Mutating an antibody Fv against a DUF2795 domain

One arginine stands out on a helix of the target, a DUF2795 domain-containing protein from Burkholderiaceae. The starting antibody Fv meets it with two glutamates and two hydrophobic side chains. Nothing here is measured at the bench: structures are predicted, and each effect is a model's judgment of the interface.

Target: MTASGIPGESIDLQIADVLSEVQFPTNKDALVDAAREAGASNEVLAMLDGMPEQDYIDIESVTRLIGGSFSPGLGI

Starting Fv: VH: QVQLVQSGAEVKKPGASVKVSCKASGYDIESAIMHWVRQAPGQGLEWMGETILFFGKETYNEKFKGKATMTRDTSTSTAYMELSSLRSEDTAVYYCTIETVSPAYFTYWGQGTLVTVSS VL: DIVMTQTPLSLSVTPGQPASISCRSSQSLVRPLVPPLLEWYLQKPGQSPKLLIYKVSNRFSGVPDRFSGSGSGTGFTLKISRVEAEDVGVYYCFQFSFSPFTFGGGTKLEIK

Co-folded model of the target and the binder:
Amino acid sequence: MTASGIPGESIDLQIADVLSEVQFPTNKDALVDAAREAGASNEVLAMLDGMPEQDYIDIESVTRLIGGSFSPGLGI
Amino acid sequence: QVQLVQSGAEVKKPGASVKVSCKASGYDIESAIMHWVRQAPGQGLEWMGETILFFGKETYNEKFKGKATMTRDTSTSTAYMELSSLRSEDTAVYYCTIETVSPAYFTYWGQGTLVTVSS
Amino acid sequence: DIVMTQTPLSLSVTPGQPASISCRSSQSLVRPLVPPLLEWYLQKPGQSPKLLIYKVSNRFSGVPDRFSGSGSGTGFTLKISRVEAEDVGVYYCFQFSFSPFTFGGGTKLEIK
């Protein structure tokens, strides 16, 4: 969590970390596999596995679907 | 060809409610994120909220929580926004717009729905 | 909320001359592994807004190359190298990095 301990921020940061080395475009199964190999939490893995079956062209397309809203100040 | 067609203009008295519809055609609405943007007369654009249509997950701009309610009906490819307890300052054009998931930006816009609130 | 401040509020430009519009965010728009999601929209009179630029500097399909975007962190610029009559309207910057997503106040471009 940032200074306020916002849960969505924590999940978004975990997603960004576990997918940092993924090459896009990719698919859901590859994202789940990469996140598992990177040590993602069961919560993150479940969120990724619940996404639509489609191609994902960049990390924004993933975080827009399962990421939480960022509060101002995150990413400074 | 993708189109977003919104319901027609509305004139309402203070305290009433209005429900604006936004029907999508030519696009798989379940793969999109629907956004609502308002523009008061002579004013700029203001983001109101979004619905991730696959999950039915809504995120509101806090300014509009309790004022706006966003819903969707995937069987008719239609998104809705209801405004409650209307006041004169709710007079605006209300746009629906689709964010394609990749890249994230507003690709298709409805024509806008003018809601006029007057006593 | 992130406040997006546009300057100037209006421009009056002779056709063929350049124009420059500034947009400053109250906080950095940088997210982990994501470039700043800073966008520019043009709303022509009586029309819905239309996308010009996304991710700071990428022109949307069909947008003339006289439009360019630049910037980083908190400061962003839209440039039009040679203004044409069809460029008239109100330009909005939009930050799409942090909810609630926010537009700038708009810059009206007119031909003189």

HC and LC mark the binder's heavy and light chains, each numbered sequentially. Unprefixed residues, such as that arginine, R64, belong to the target.

Design 1 puts LC V34→R into the starting Fv, replacing a CDR-L1 valine that rests against E60. When you put this arginine into the binder, predicted affinity rises. LC R34 forms a salt bridge with D12 and lies against I59. The new charge pair plausibly helps, although CDR-H3 contacts also rearrange. This becomes the baseline.

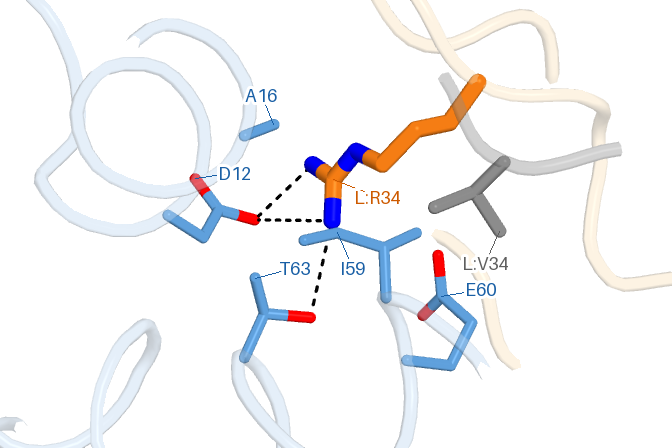
LC V34→R with D12, I59 and E60, showing the old side chain in gray, the new one in orange and target residues in blue. These views use one predicted model apiece and draw its polar contacts as dashes; the text goes by what most predictions agree on, which may be fewer bonds.

Design 2 combines HC I33→S, HC F55→N and HC V101→A. The isoleucine touches R64, the phenylalanine covers G50 and I66, and the valine grazes Q54, D55, I57 and S61. In their place, the new residues leave predicted binding greatly diminished. The model cannot place the binder reliably. Losing three hydrophobic side chains' worth of packing is a possible cause, but none can be singled out. The baseline stays.

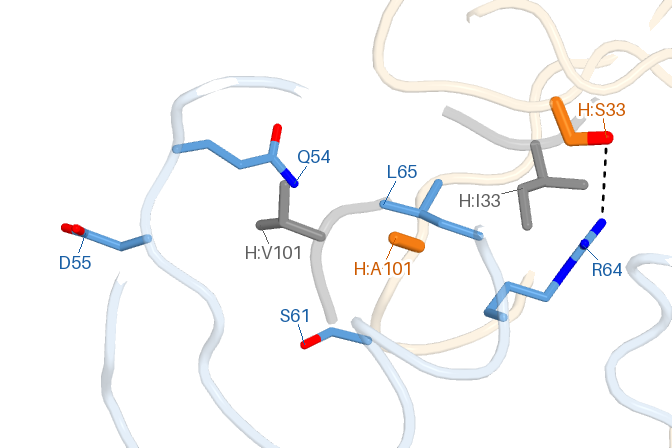
HC V101→A and HC I33→S with Q54, S61, R64 and L65.

Design 3 carries HC E58→T, LC P35→S and LC F96→L. Only the phenylalanine has a steady target contact, with R64. The model suggests that the set leaves affinity lower than before. LC S35 gains a backbone hydrogen bond to E60, but LC L96 hardly reaches R64, HC E99 stops packing there, and LC R31 loses a salt bridge to E60. Those losses may outweigh the bond in this combination, which is dropped.

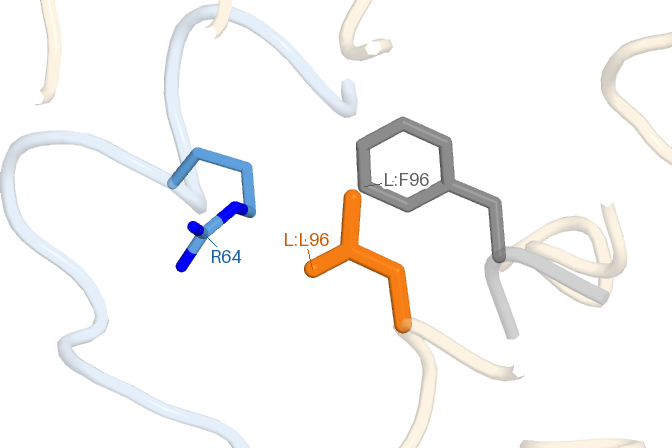
LC F96→L beside R64.

Design 4 pairs LC R34→L with LC P35→S. The arginine contacts D12 and I59, while the proline has no stable partner. The mutations boost predicted affinity. LC L34 lies across D12, A16 and I59, and LC S35 makes a backbone hydrogen bond to E60. HC V101 gains contacts with Y56 and S61 as HC P103 loses its packing. Nonpolar contact and the new bond together seem to more than replace the salt bridge. Both mutations enter the baseline.

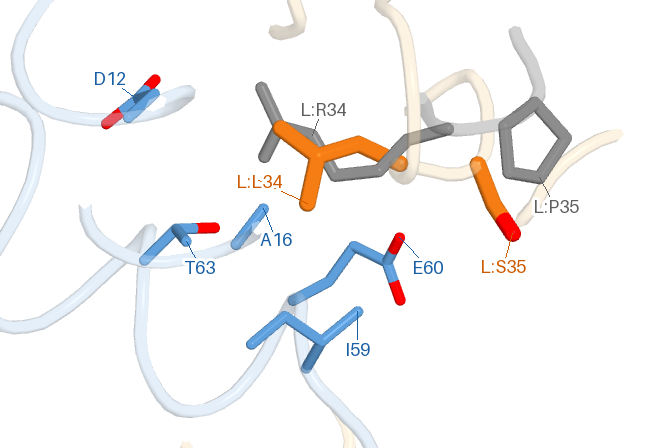
LC R34→L and LC P35→S with D12, A16, I59 and E60.

Design 5 tries LC S35→T and LC F96→P, where serine bonds to E60 and phenylalanine leans on R64. Scored the pair. Verdict: a large predicted loss. Neither new residue keeps a steady contact, the binder shifts, and HC V101 loses its Y56 contact and S61 bond. Branched threonine and rigid proline both restrict the backbone, so either could distort its loop. Neither is kept.

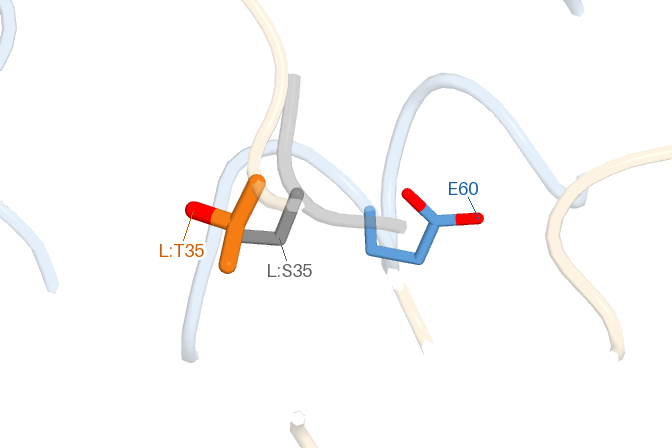
LC S35→T beside E60.

Design 6 makes LC S35→P and LC F98→Y. The serine holds the E60 bond, and the phenylalanine only brushes E9. When you put both into the binder, modelled affinity falls sharply. Neither replacement engages the target steadily, and LC L33 leaves D17. Proline lacks a backbone NH, which could explain the missing bond, though the tyrosine may share the cost. The baseline is unchanged.

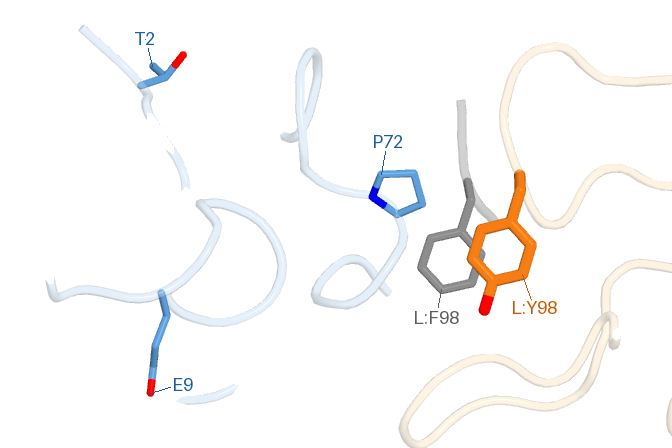
LC F98→Y with T2, E9 and P72.

Design 7 joins HC F55→L and LC F98→K. The first ring sits against G50, L65 and I66, and the second skims E9. In the presence of these mutations, computed binding appears much diminished. No trustworthy complex emerges, so contacts cannot explain the result. Leucine may cover that patch less well than a flat ring, but the lysine's effect cannot be separated. Both are discarded.

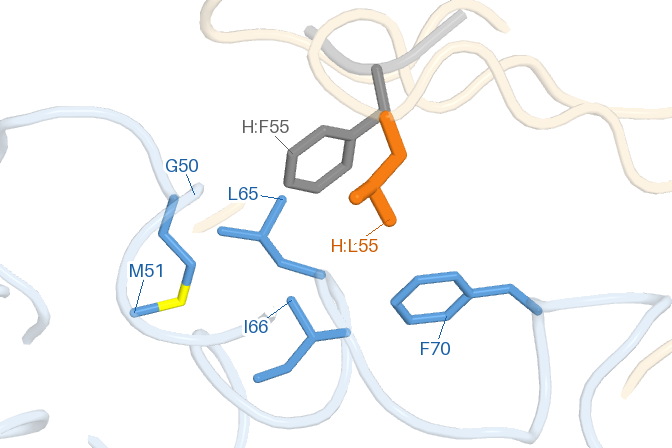
HC F55→L with G50, L65 and I66.

Design 8 is LC S35→N alone, at the backbone bond to E60. The model suggests that it leaves affinity about where it was. Asparagine retains that bond and adds another hydrogen bond and packing with E60. The extra polar contact may only repay the cost of shedding water. The baseline keeps serine.

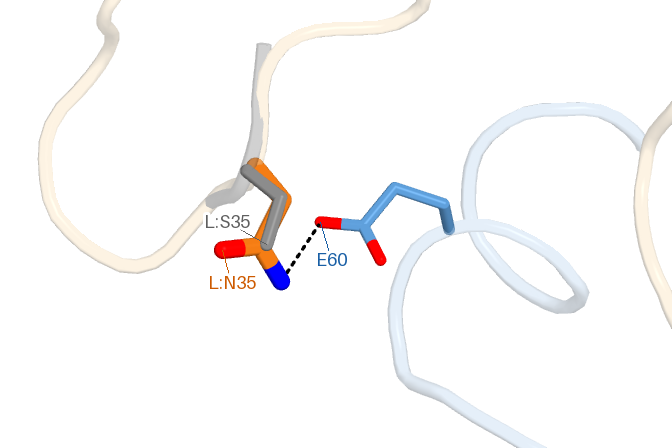
LC S35→N beside E60.

Design 9 combines HC I52→F, LC L33→I and LC L34→M. HC I52 touches L65, LC L33 touches A16 and D17, and LC L34 spans D12, A16 and I59. The mutations severely compromise predicted affinity. HC F52 contacts L65 and S69, LC I33 meets A16, S20 and I59, and LC M34 turns to E60 and T63. Meanwhile HC I33 loses R64, and HC F55 loses G50 and I66. All three replacements are hydrophobic, so shape is the likelier problem. None carries forward.

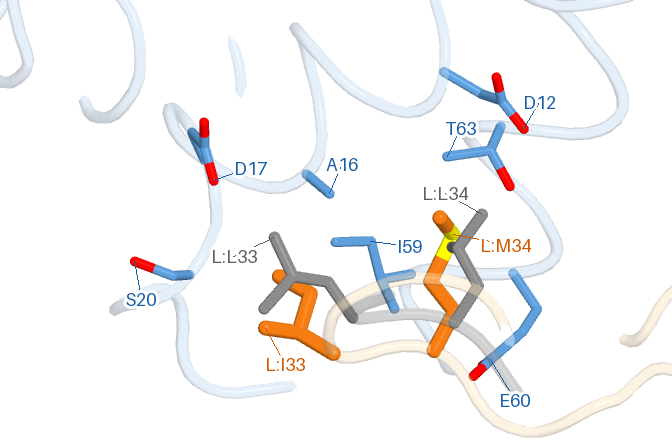
LC L34→M and LC L33→I with D12, A16, S20, I59, E60 and T63.

Design 10 tries HC I52→D and LC L34→I, changing the isoleucine on L65 and the leucine on D12, A16 and I59. Scored both. Verdict: a steep predicted loss. HC D52 scarcely meets L65, LC I34 moves to E60 and T63, and HC I33 loses R64. A carboxylate probably suits L65 poorly, and isoleucine's branching may not fit where leucine does. The baseline stands.

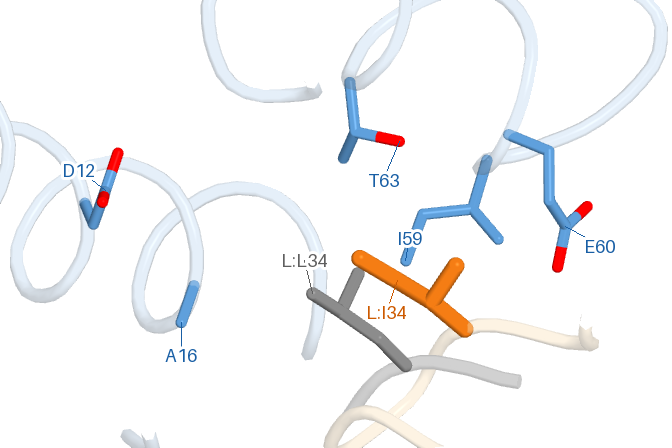
LC L34→I with D12, A16, I59, E60 and T63.

Design 11 makes HC F55→I and LC L37→K. The phenylalanine covers G50, L65 and I66, and the leucine lies against E60 and R64. When you put these into the binder, expected affinity drops a long way. HC I55 only grazes L65, and the binder shifts. LC K37 forms a salt bridge with E60 but sits near the positive R64. Lost ring packing and charge repulsion are both plausible causes. The pair is dropped.

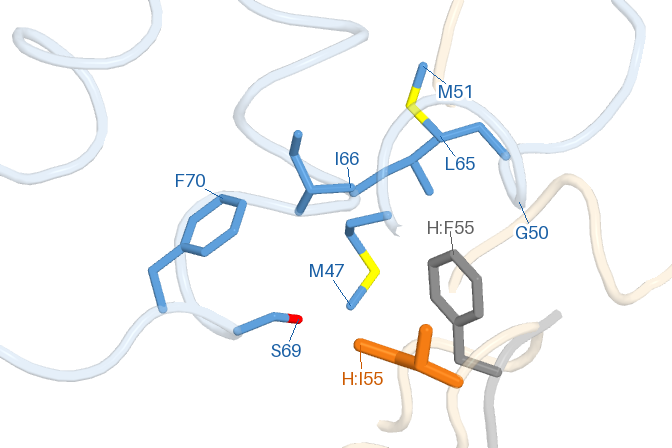
HC F55→I with G50, L65 and I66.

Design 12 is HC I33→Q, replacing an isoleucine that rests on R64. In the presence of glutamine, predicted binding appears diminished. HC Q33 contacts L65 instead, and CDR-H3 loses contacts with S61 and D55. This single change suggests that a nonpolar side chain better supports the arginine's hydrocarbon stem. Isoleucine stays.

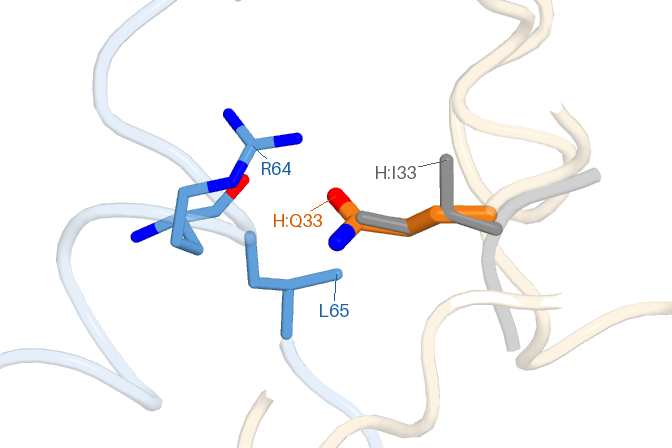
HC I33→Q with R64 and L65.

Design 13 is HC F54→I, where the ring touches M51 and P52. The model suggests that it leaves affinity roughly unchanged. HC I54 keeps only P52, so a smaller hydrophobic group appears sufficient here. The baseline retains phenylalanine.

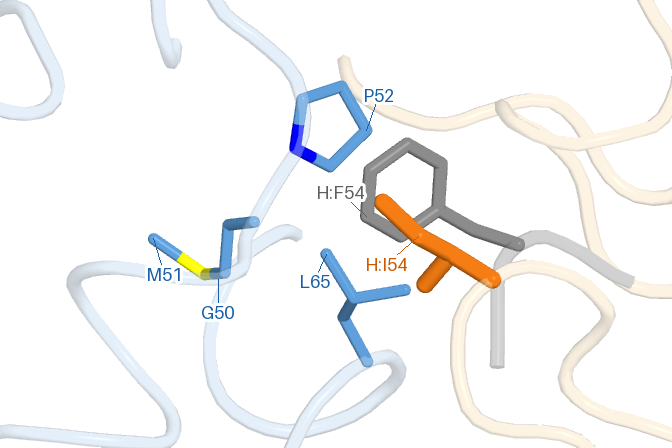
HC F54→I with M51 and P52.

Design 14 is LC S35→H, again at the backbone bond to E60. The mutation essentially spares predicted affinity. Histidine keeps the bond, consistent with an interaction that several side chains can support if the loop holds its shape. Serine remains.

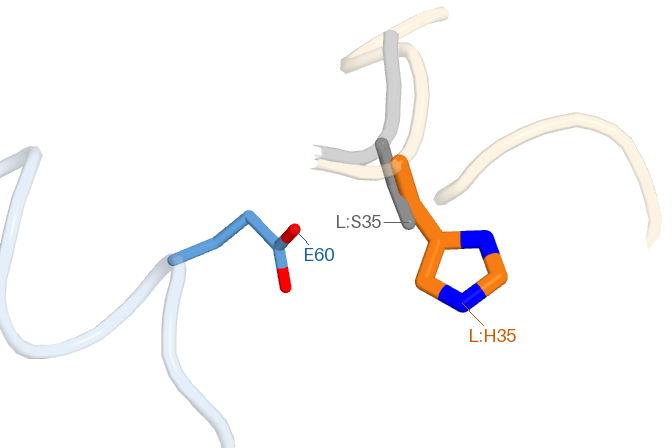
LC S35→H beside E60.

Design 15 combines HC S31→L, HC V101→F and LC F96→L. The serine brushes Q54, the valine touches Y56, S61 and L65 with a backbone bond to S61, and the phenylalanine rests on R64. Scored all three. Verdict: a predicted gain. HC L31 reaches P52, HC F101 lies against S61 and R64, and LC L96 keeps the R64 contact. HC H35 gains a hydrogen bond to R64, and HC I33 adds L65. Fuller packing around P52 and R64 may account for the gain, with no single mutation isolated. All three join the baseline.

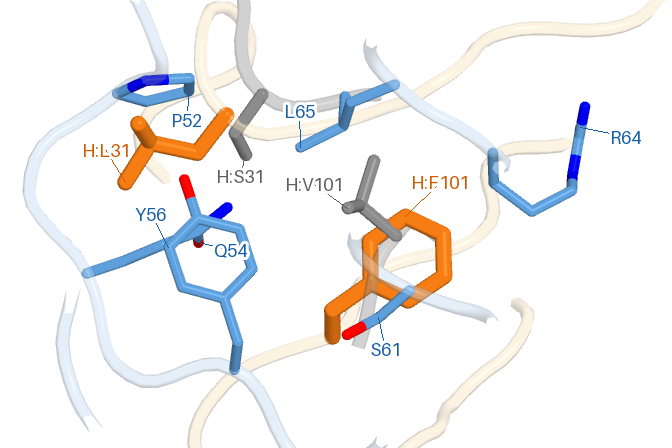
HC V101→F and HC S31→L with P52, Q54, S61 and R64.

Design 15 is the best overall, differing from the start by HC S31→L, HC V101→F, LC V34→L, LC P35→S and LC F96→L. It is predicted to bind far better than the starting Fv, with moderate confidence in the interface.

Final Fv: VH: QVQLVQSGAEVKKPGASVKVSCKASGYDIELAIMHWVRQAPGQGLEWMGETILFFGKETYNEKFKGKATMTRDTSTSTAYMELSSLRSEDTAVYYCTIETFSPAYFTYWGQGTLVTVSS VL: DIVMTQTPLSLSVTPGQPASISCRSSQSLVRPLLSPLLEWYLQKPGQSPKLLIYKVSNRFSGVPDRFSGSGSGTGFTLKISRVEAEDVGVYYCFQLSFSPFTFGGGTKLEIK

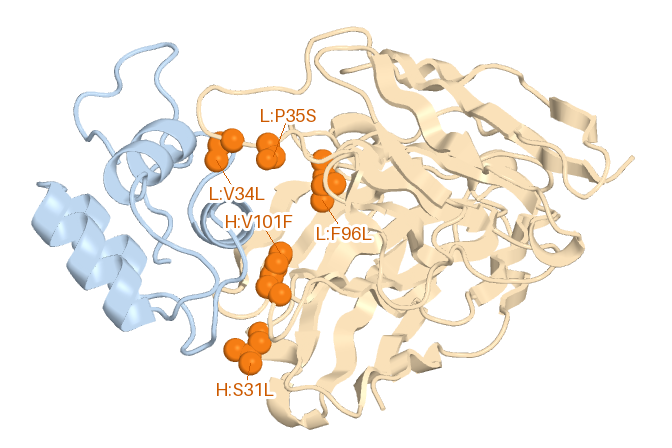
The final complex, with the target in pale blue, the binder in pale orange and side chains that differ from the start as orange spheres.

The predictions favor a binder that encloses R64. In the best design, HC E50 and HC E99 supply salt bridges, HC H35 a hydrogen bond, and HC I33, HC F101, LC L37, LC L96 and LC F101 nonpolar walls. Nearby, they favor hydrophobic cover: HC I52 on L65, the HC F55 ring on G50 and I66, and HC L31 on P52, alongside phenylalanine or isoleucine at HC 54.

On the light chain, the favored arrangement has leucines at LC 33 and LC 34 around A16, LC K55 paired with D58 and E60, and serine, asparagine or histidine at LC 35 keeping the backbone bond to E60. The predictions disfavor a polar residue at HC 33. Less certainly, because these mutations come in combinations, they also disfavor removing the HC F55 ring, adding charge at HC 52 or LC 37, reshaping the CDR-L1 leucines, and placing threonine or proline at LC 35 or proline at LC 96.